Mutating a minibinder against Circinella minor profilin

The binder covered a patch of strands and loops on profilin from Circinella minor, where acidic side chains lay among serines, prolines and exposed hydrophobic residues. Every structure and binding outcome here was predicted by computer, and none was measured.

Target sequence: MKTKQDTNGETVIDWQSYVDDDLMGSSRVNEAAIYDFNGSKLASTPDFTISDSEFKEIANGFNGTAPFTEKKDVTIVETPYSTVSSDDKELFSGESISGGVLIYKTGAVYLIVTYDDSIEPEACKSAVESLTEYFKDEGW

Starting binder, 82 residues: SEEELMEKIAEFKEAMRQFRRIKQIMQERGLMDNPEVMRLFLKLRGILRKFDAAIVKGEAVEAVKKAFKETKAELEAAIAQQ

Modelled complex:
């Protein structure tokens, strides 16, 4: 478990360490972010910020209000992605001309990662799923 | 789609290849922590996102192509000064 101290000396999750070490350190991810279910960014790679409308689209896709399969595309950080699969309420996979995006919903957060055409999609998926399973095991 | 769309896609993929080559050079020379180099690198990545979006929306790409060329030249110059 990766932790840090907040301004009150309390131990909190170091979300940025998971992005930097586990995702970016894998060399299988182009960009990444972790968001809570309220739309607050917990961590990301530089210049990778989900807008309020993009976040609402993600949330509505997973809660069934506006399923991903009913959309032409889903826009993430100004890039539109065509839906490849939405296997259940926990994964969105989309493709663009530049590569793809994977969005995993855990018990506490959305994990959002991209890959470009230099990264095998299954390699990116494997790296993210390893971290997603760890988060779920921790109760996140 | 039209031959014009295919040409835009080919131009975008070439821009992506150039961007990845520059990233590789920055990594090999230890420049990923250099503030000015990284600032221009992130600016160039933002331009590629706009290029992608313009193609998908069926919009003109001439402004984004120009911005890419100009910012790439700035980044290359910043790298060369290190």
């Amino acid at each position: 478990m990766k932790t840090k101290q907040d301004t009150n000396g309390e131990t909190v999750i170091d979300w940025q360490s998971y992005v930097d070490d586990d995702l970016m350190g894998s060399s299988r991810v182009n960009e990444a972010a972790i968001y809570d279910f309220n739309g607050s960014k917990l961590a990301s790679t530089p210049d990778f910020t989900i807008s309020d409308s993009e976040f609402k689209e993600i949330a509505n896709g997973f809660n069934g209000t506006a399923p991903f399969t009913e959309k032409k595309d889903v826009t993430i950080v100004e890039t539109p992605y065509s839906t490849v699969s939405s296997d259940d309420k926990e994964l969105f996979s989309g493709e663009s001309i530049s590569g793809g995006v994977l969005i995993y919903k855990t018990g506490a957060v959305y994990l959002i990662v991209t890959y470009d055409d230099s990264i095998e999609p299954e390699a990116c998926k494997s790296a993210v799923e390893s971290l997603t399973e760890y988060f779920k095991d921790e109760g996140w | 789609s039209e031959e014009e769309l295919m040409e835009k896609i080919a131009e975008f993929k070439e821009a992506m290849r150039q961007f990845r080559r520059i990233k590789q050079i920055m990594q090999e020379r230890g420049l990923m922590d250099n503030p000015e180099v990284m600032r221009l690198f992130l600016k160039l990545r933002g331009i590629l996102r706009k290029f992608d979006a313009a193609i998908v929306k069926g919009e003109a790409v001439e402004a984004v192509k120009k911005a890419f060329k100009e910012t790439k030249a700035e980044l290359e110059a910043a790298i060369a000064q290190q």

At the start, the binder's first helix set F12 against target I97 and S98, while R20 paired with target D117. On its second helix, L42 touched target P46, R45 formed a salt bridge with target E31, and R49 bridged to both E31 and D47. Further along, binder D52 and I55 met target I97, and V56 met target P80. Each trial mutated the current lead, initially this design, and was judged against it.

Trial 1 was K13Y: a worse binder, by prediction. The lysine, on the first helix, had only grazed target I97 and D117, yet the tyrosine variant could not be placed with confidence. Losing a positive charge near an aspartate may have mattered, but such faint contacts explained little. The mutation was dropped.

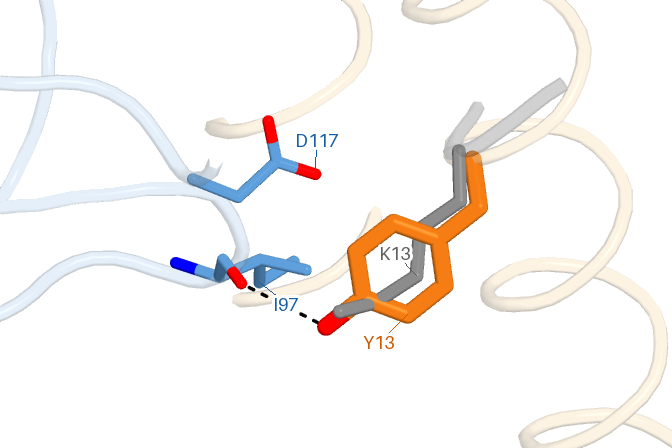
K13Y beside target I97 and D117, with the old side chain gray, the new one orange and target residues blue. These views use one predicted model apiece and draw its polar contacts as dashes; the discussion ignores those that don't recur across predictions.

In trial 2, F12L produced far tighter predicted binding than the current lead. The phenylalanine had touched target I97 and S98, whereas leucine touched only I97. Around it, binder I9 gained contact with I97, K13 hydrogen-bonded to that residue's backbone, and M16 reached S98. The smaller side chain probably let the first helix settle more snugly. This became the current lead.

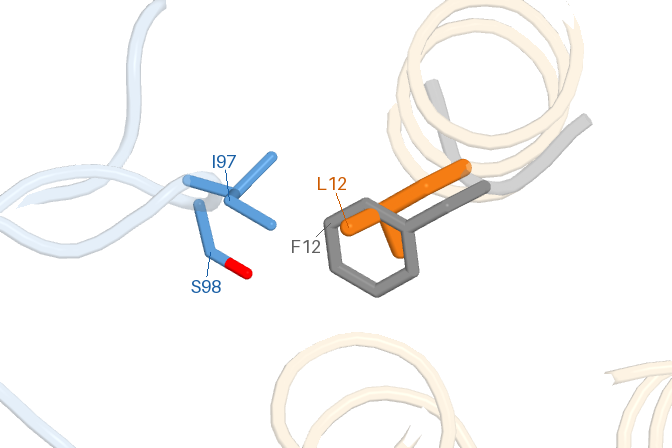
F12L beside target I97 and S98.

Trial 3 considered E14A, G46R and A60P, which together tended to worsen predicted binding. Binder positions 14 and 60 had no lasting target contact before or after. R46, on the second helix, formed a new salt bridge with target D47, but binder K13 lost its bridge to D117, R20 its bridge to D116, and L42 its contact with D47. No single mutation could be blamed, and none was kept.

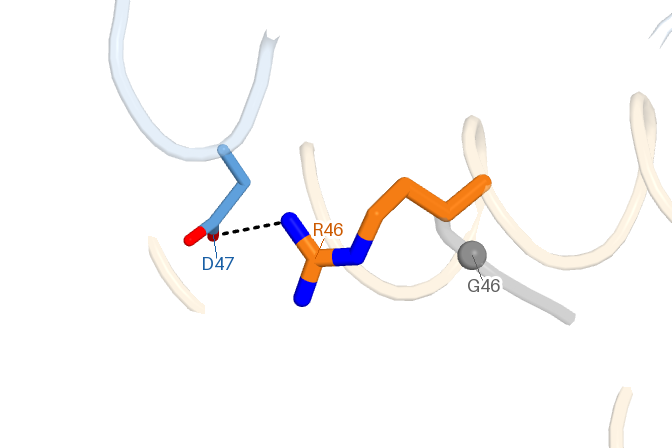
G46R beside target D47.

With R20M, R49F and A53G present in trial 4, the binder's predicted hold loosened greatly. R20 had paired with target D116 and D117, and R49 with target E31, while A53 had only brushed target E78 and P80. No reliable pose emerged. Removing positive charge opposite these carboxylates was a plausible cause, though glycine could also have weakened the helix. The current lead stood.

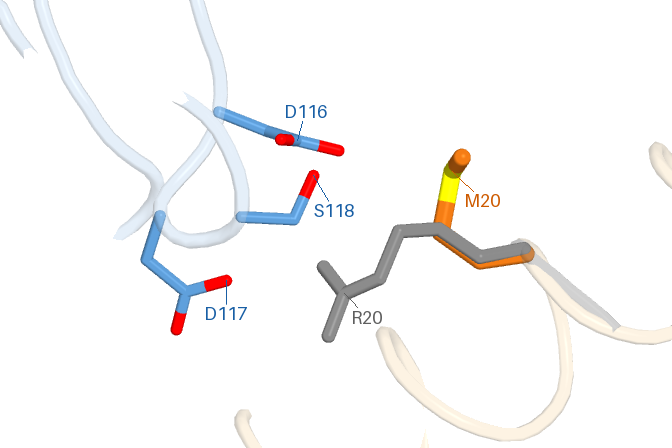
R20M near target D116, D117 and S118, with the variant laid onto the earlier pose.

Trial 5 combined K23R, R45E and D52E: a far worse predicted binder. K23 had made no steady contact, R45 had paired with target E31, and D52 had hydrogen-bonded to the backbone of target I97 and S98. The variant had no dependable placement and was discarded. Glutamate at 45 would be expected to repel E31, and a longer side chain at 52 may have overshot the backbone.

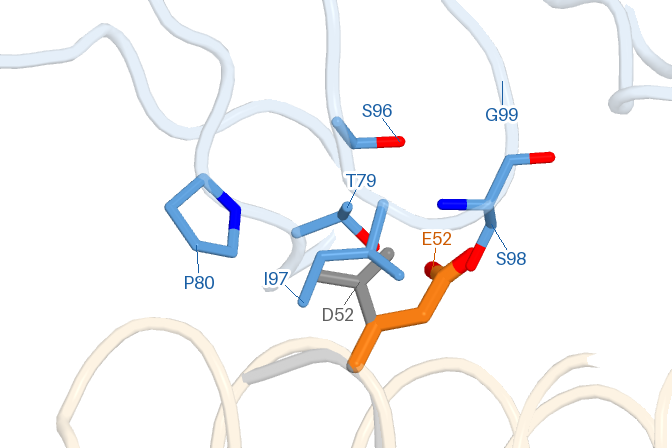
D52E near target S96, I97 and S98, with the variant laid onto the earlier pose.

In trial 6, L42Q, R45G and R49Q produced far looser computed binding. L42 had rested against target P46 and D47, and both arginines had paired with target E31. The second helix thus gave up hydrophobic contact and positive charge at once, which probably explained the lack of a convincing pose. These mutations were dropped.

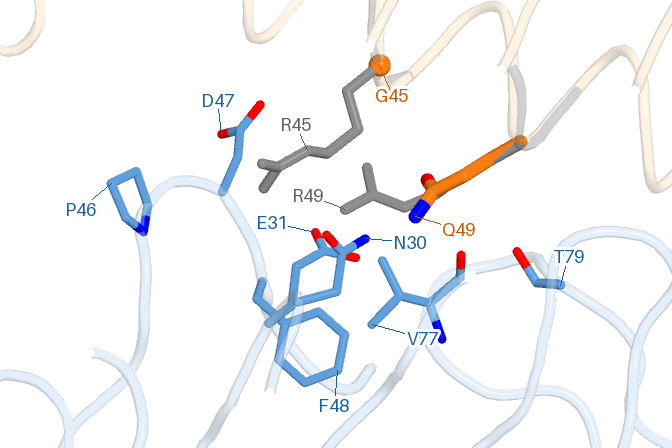
R49Q and R45G near target E31, D47 and V77, with the variant laid onto the earlier pose.

Trial 7 considered R49E alone, which sharply worsened predicted binding. The arginine had bridged to target E31 and lain against V77, and without it no trustworthy pose remained. Glutamate presumably met repulsion from target E31 and nearby D47. A need for positive charge here also fitted the results with phenylalanine and glutamine. R49 stayed.

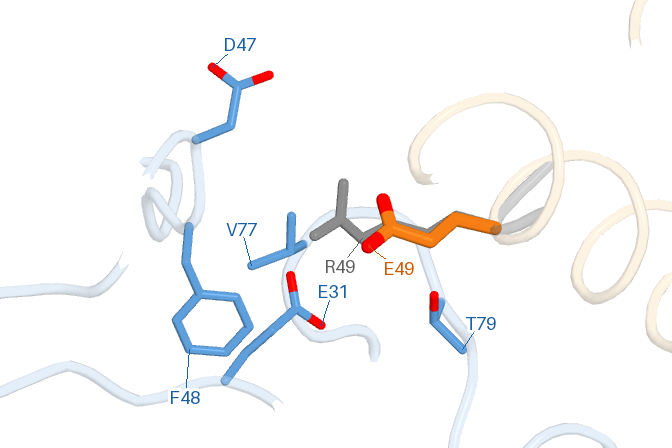
R49E near target E31, D47 and V77, with the variant laid onto the earlier pose.

Once L42V, R45F and D52F were present in trial 8, the modelled hold loosened greatly. Valine shortened the side chain facing target P46 and D47, and phenylalanine side chains could reproduce neither R45's salt bridge to target E31 nor D52's hydrogen bonds to target I97 and S98. Any of these might have left the pose unresolved. The set was discarded.

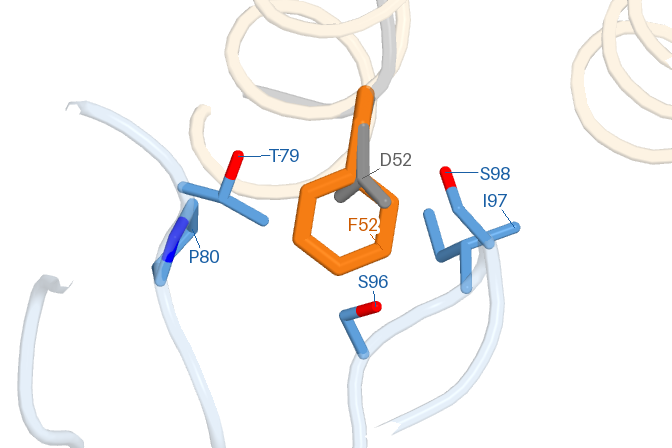
D52F near target P80, I97 and S98, with the variant laid onto the earlier pose.

Trial 9 was I9L, M16L and D52N: a far worse binder in the prediction. I9 had touched target I97, M16 had touched target S98 and D117, and D52 had hydrogen-bonded to I97 and S98. Although each swap was conservative, the pose became uncertain, suggesting that this loop was sensitive to exact shape or charge. None was kept.

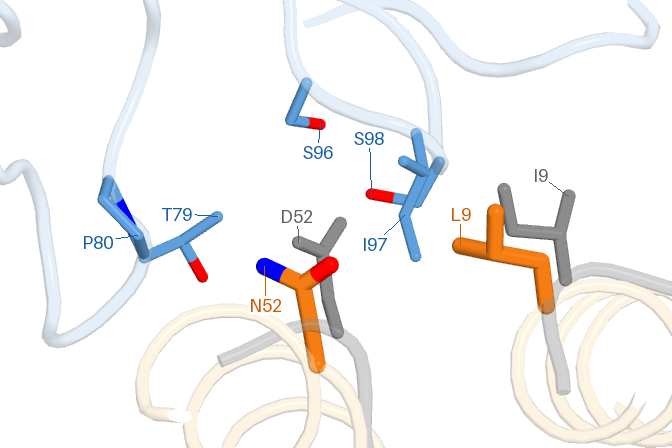
D52N and I9L near target S96, I97 and S98.

In trial 10, L12M, M16I and R45L produced far looser predicted binding. The binder took up a different pose, in which positions 12 and 16 no longer met target I97 and S98. L45 merely skimmed target T3, where arginine had paired with E31. Both helices had been altered, so the cause could not be singled out. The current lead remained.

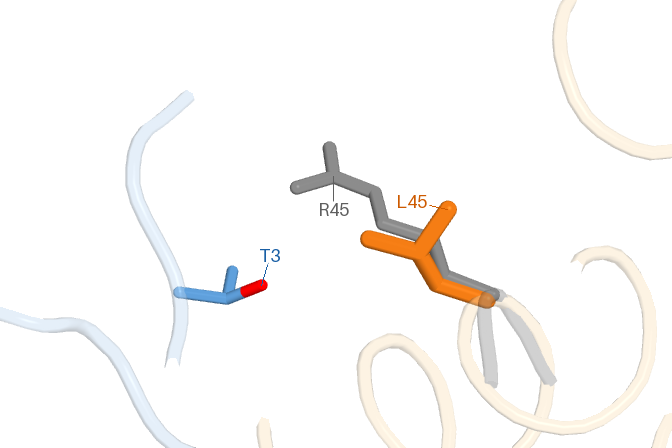
R45L near target T3, with the old binder laid onto the new pose.

Trial 11 considered M16H, R21G and G46R, which together improved predicted binding. H16 kept methionine's contact with target S98 but not D117, and position 21 had no steady contact either way. R46 lay against target D47 and formed a salt bridge with it, and binder R49 also gained a bridge to D47. Binder K13 and R20 lost their bridges to target D117, and K13 lost its hydrogen bond to I97. Stronger pairing around D47 may have outweighed those losses, but G46R had also been in the lower-ranked trial 3 and could not take sole credit. All three mutations entered the current lead.

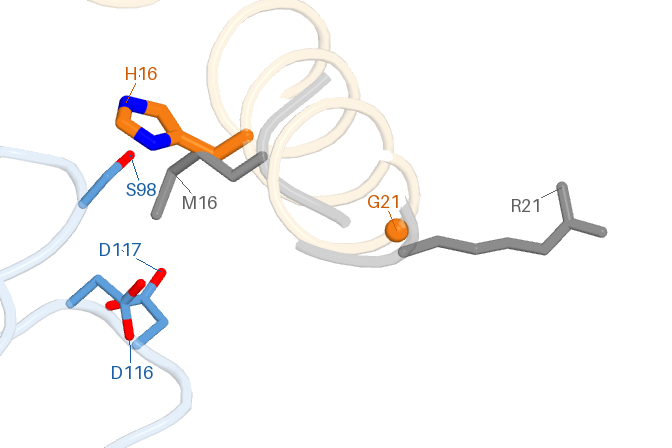
M16H and R21G, shown with target S98, D116 and D117.

With E7R present in trial 12, the predicted hold stayed about the same. Neither side chain at this first-helix position made lasting contact with the target, so the added positive charge apparently found no partner. It was not carried forward.

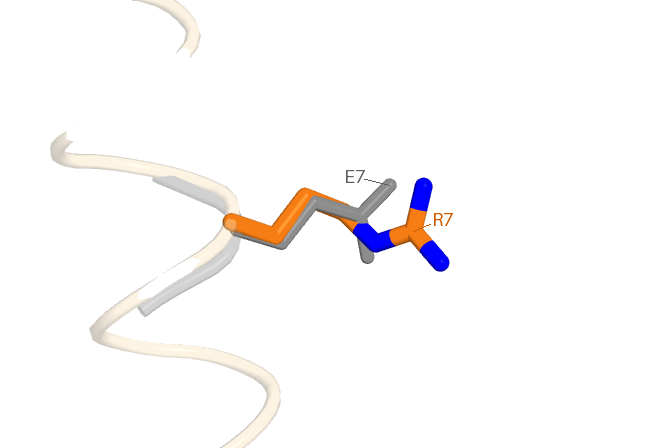
E7R, with no target residue close enough to draw.

Trial 13 was R45H: a worse predicted binder. Histidine still touched target E31 but formed no salt bridge, and binder R49 lost its bridge to target D47. A new hydrogen bond from binder H16 to target S98 did not compensate. Histidine, shorter and mostly uncharged, probably lacked what E31 needed, in keeping with the other replacements of R45. Arginine stayed.

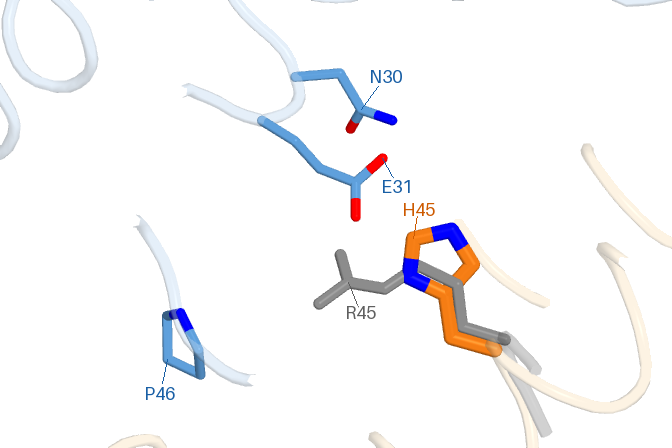
R45H beside target N30, E31 and P46.

In trial 14, D52W produced far looser modelled binding. In the current lead the aspartate sat against target I97 without a steady hydrogen bond, and tryptophan left no credible pose. The large ring probably did not fit, although the earlier asparagine and glutamate variants hinted that bulk was not the only issue. D52 stayed.

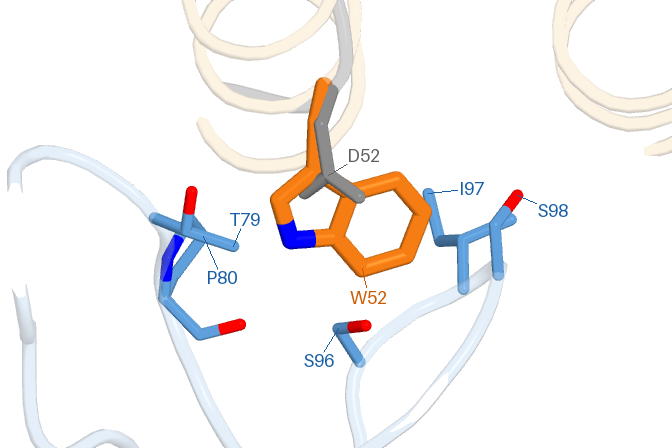
D52W near target P80, I97 and S98, with the variant laid onto the earlier pose.

Trial 15 considered E74Q, which tended to leave predicted binding alone. This third-helix position had no steady target contact with or without its charge, and the current lead was unchanged.

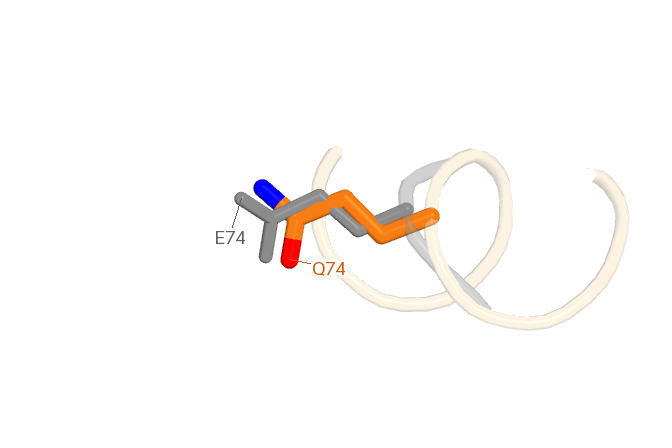
E74Q, with no target residue close enough to draw.

With L12D, H16Y and K23L present in trial 16, the computed hold loosened greatly. D12 still touched target I97 and Y16 still touched S98, while L23 lost a glancing contact with target N30. Binder K13 even regained its bonds to target I97 and D117, and D52 its hydrogen bond to S98, so the contacts did not explain the decline. A charged aspartate against hydrophobic I97 was one possible cost. The set was dropped.

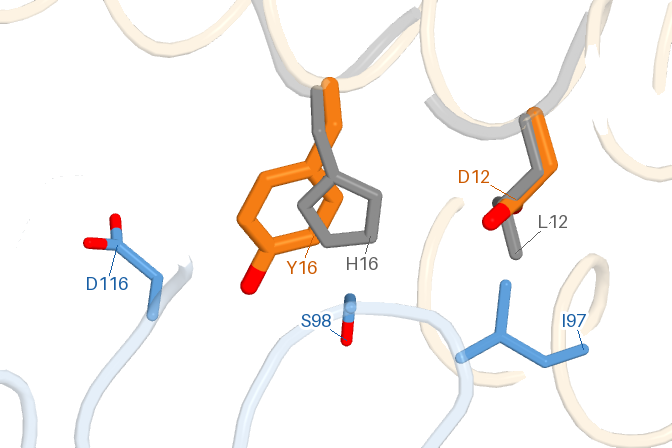
L12D and H16Y near target I97, S98 and D116.

Trial 17 was K69R: essentially no change in predicted binding. The swap preserved the charge at a third-helix position where neither side chain engaged the target. It was not kept.

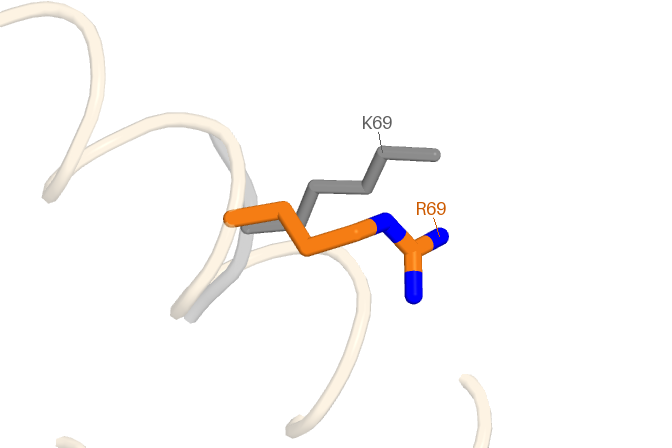
K69R, with no target residue close enough to draw.

In trial 18, L12M produced looser predicted binding. Methionine still touched target I97, and binder D52 gained a hydrogen bond to S98, so the contacts gave no clear reason. Compact, branched leucine may simply have fitted I97 better than flexible methionine or bulky phenylalanine. L12 stayed.

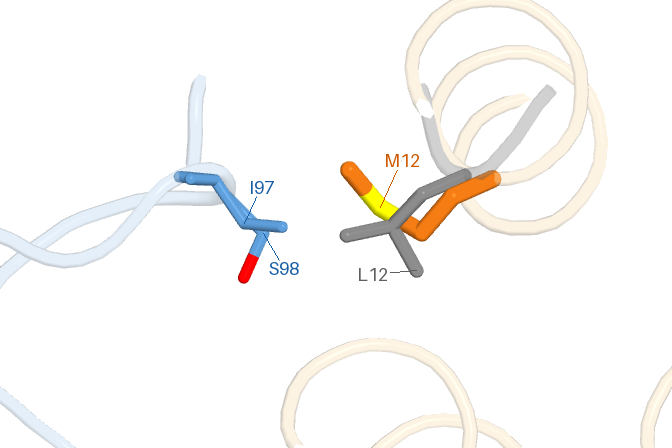
L12M beside target I97 and S98.

The best design overall came from trial 11 and carried F12L, M16H, R21G and G46R. It was predicted to bind far better than the starting design, with a confidently modelled interface.

Final binder: SEEELMEKIAELKEAHRQFRGIKQIMQERGLMDNPEVMRLFLKLRRILRKFDAAIVKGEAVEAVKKAFKETKAELEAAIAQQ

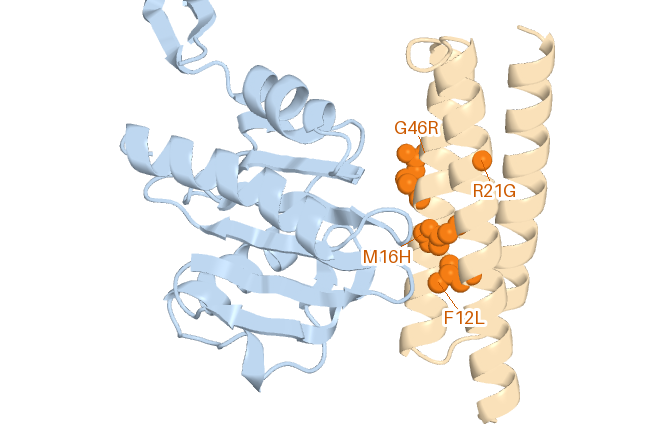
The whole final complex, with the target pale blue, the binder pale orange and side chains differing from the start as orange spheres.

The predictions favored long, positive side chains facing target E31 and D47. Binder R45 and R49 had the clearest support, since replacing either alone lowered predicted binding. R46 added a salt bridge to D47 but was never tested alone. Beside them, binder L42 lay against target P46 and D47.

Around target I97, the predictions favored leucine at binder position 12 and aspartate at 52, with K13 and I55 also in contact. Binder H16, R20 and V56 completed the interface at target S98, S118 and P80, though their separate contributions were not established. The changes to avoid were loss or reversal of charge at 45 and 49, a large ring at 52, tyrosine at 13, and phenylalanine or methionine at 12. Mutations away from the interface, at 7, 69 and 74, made little predicted difference.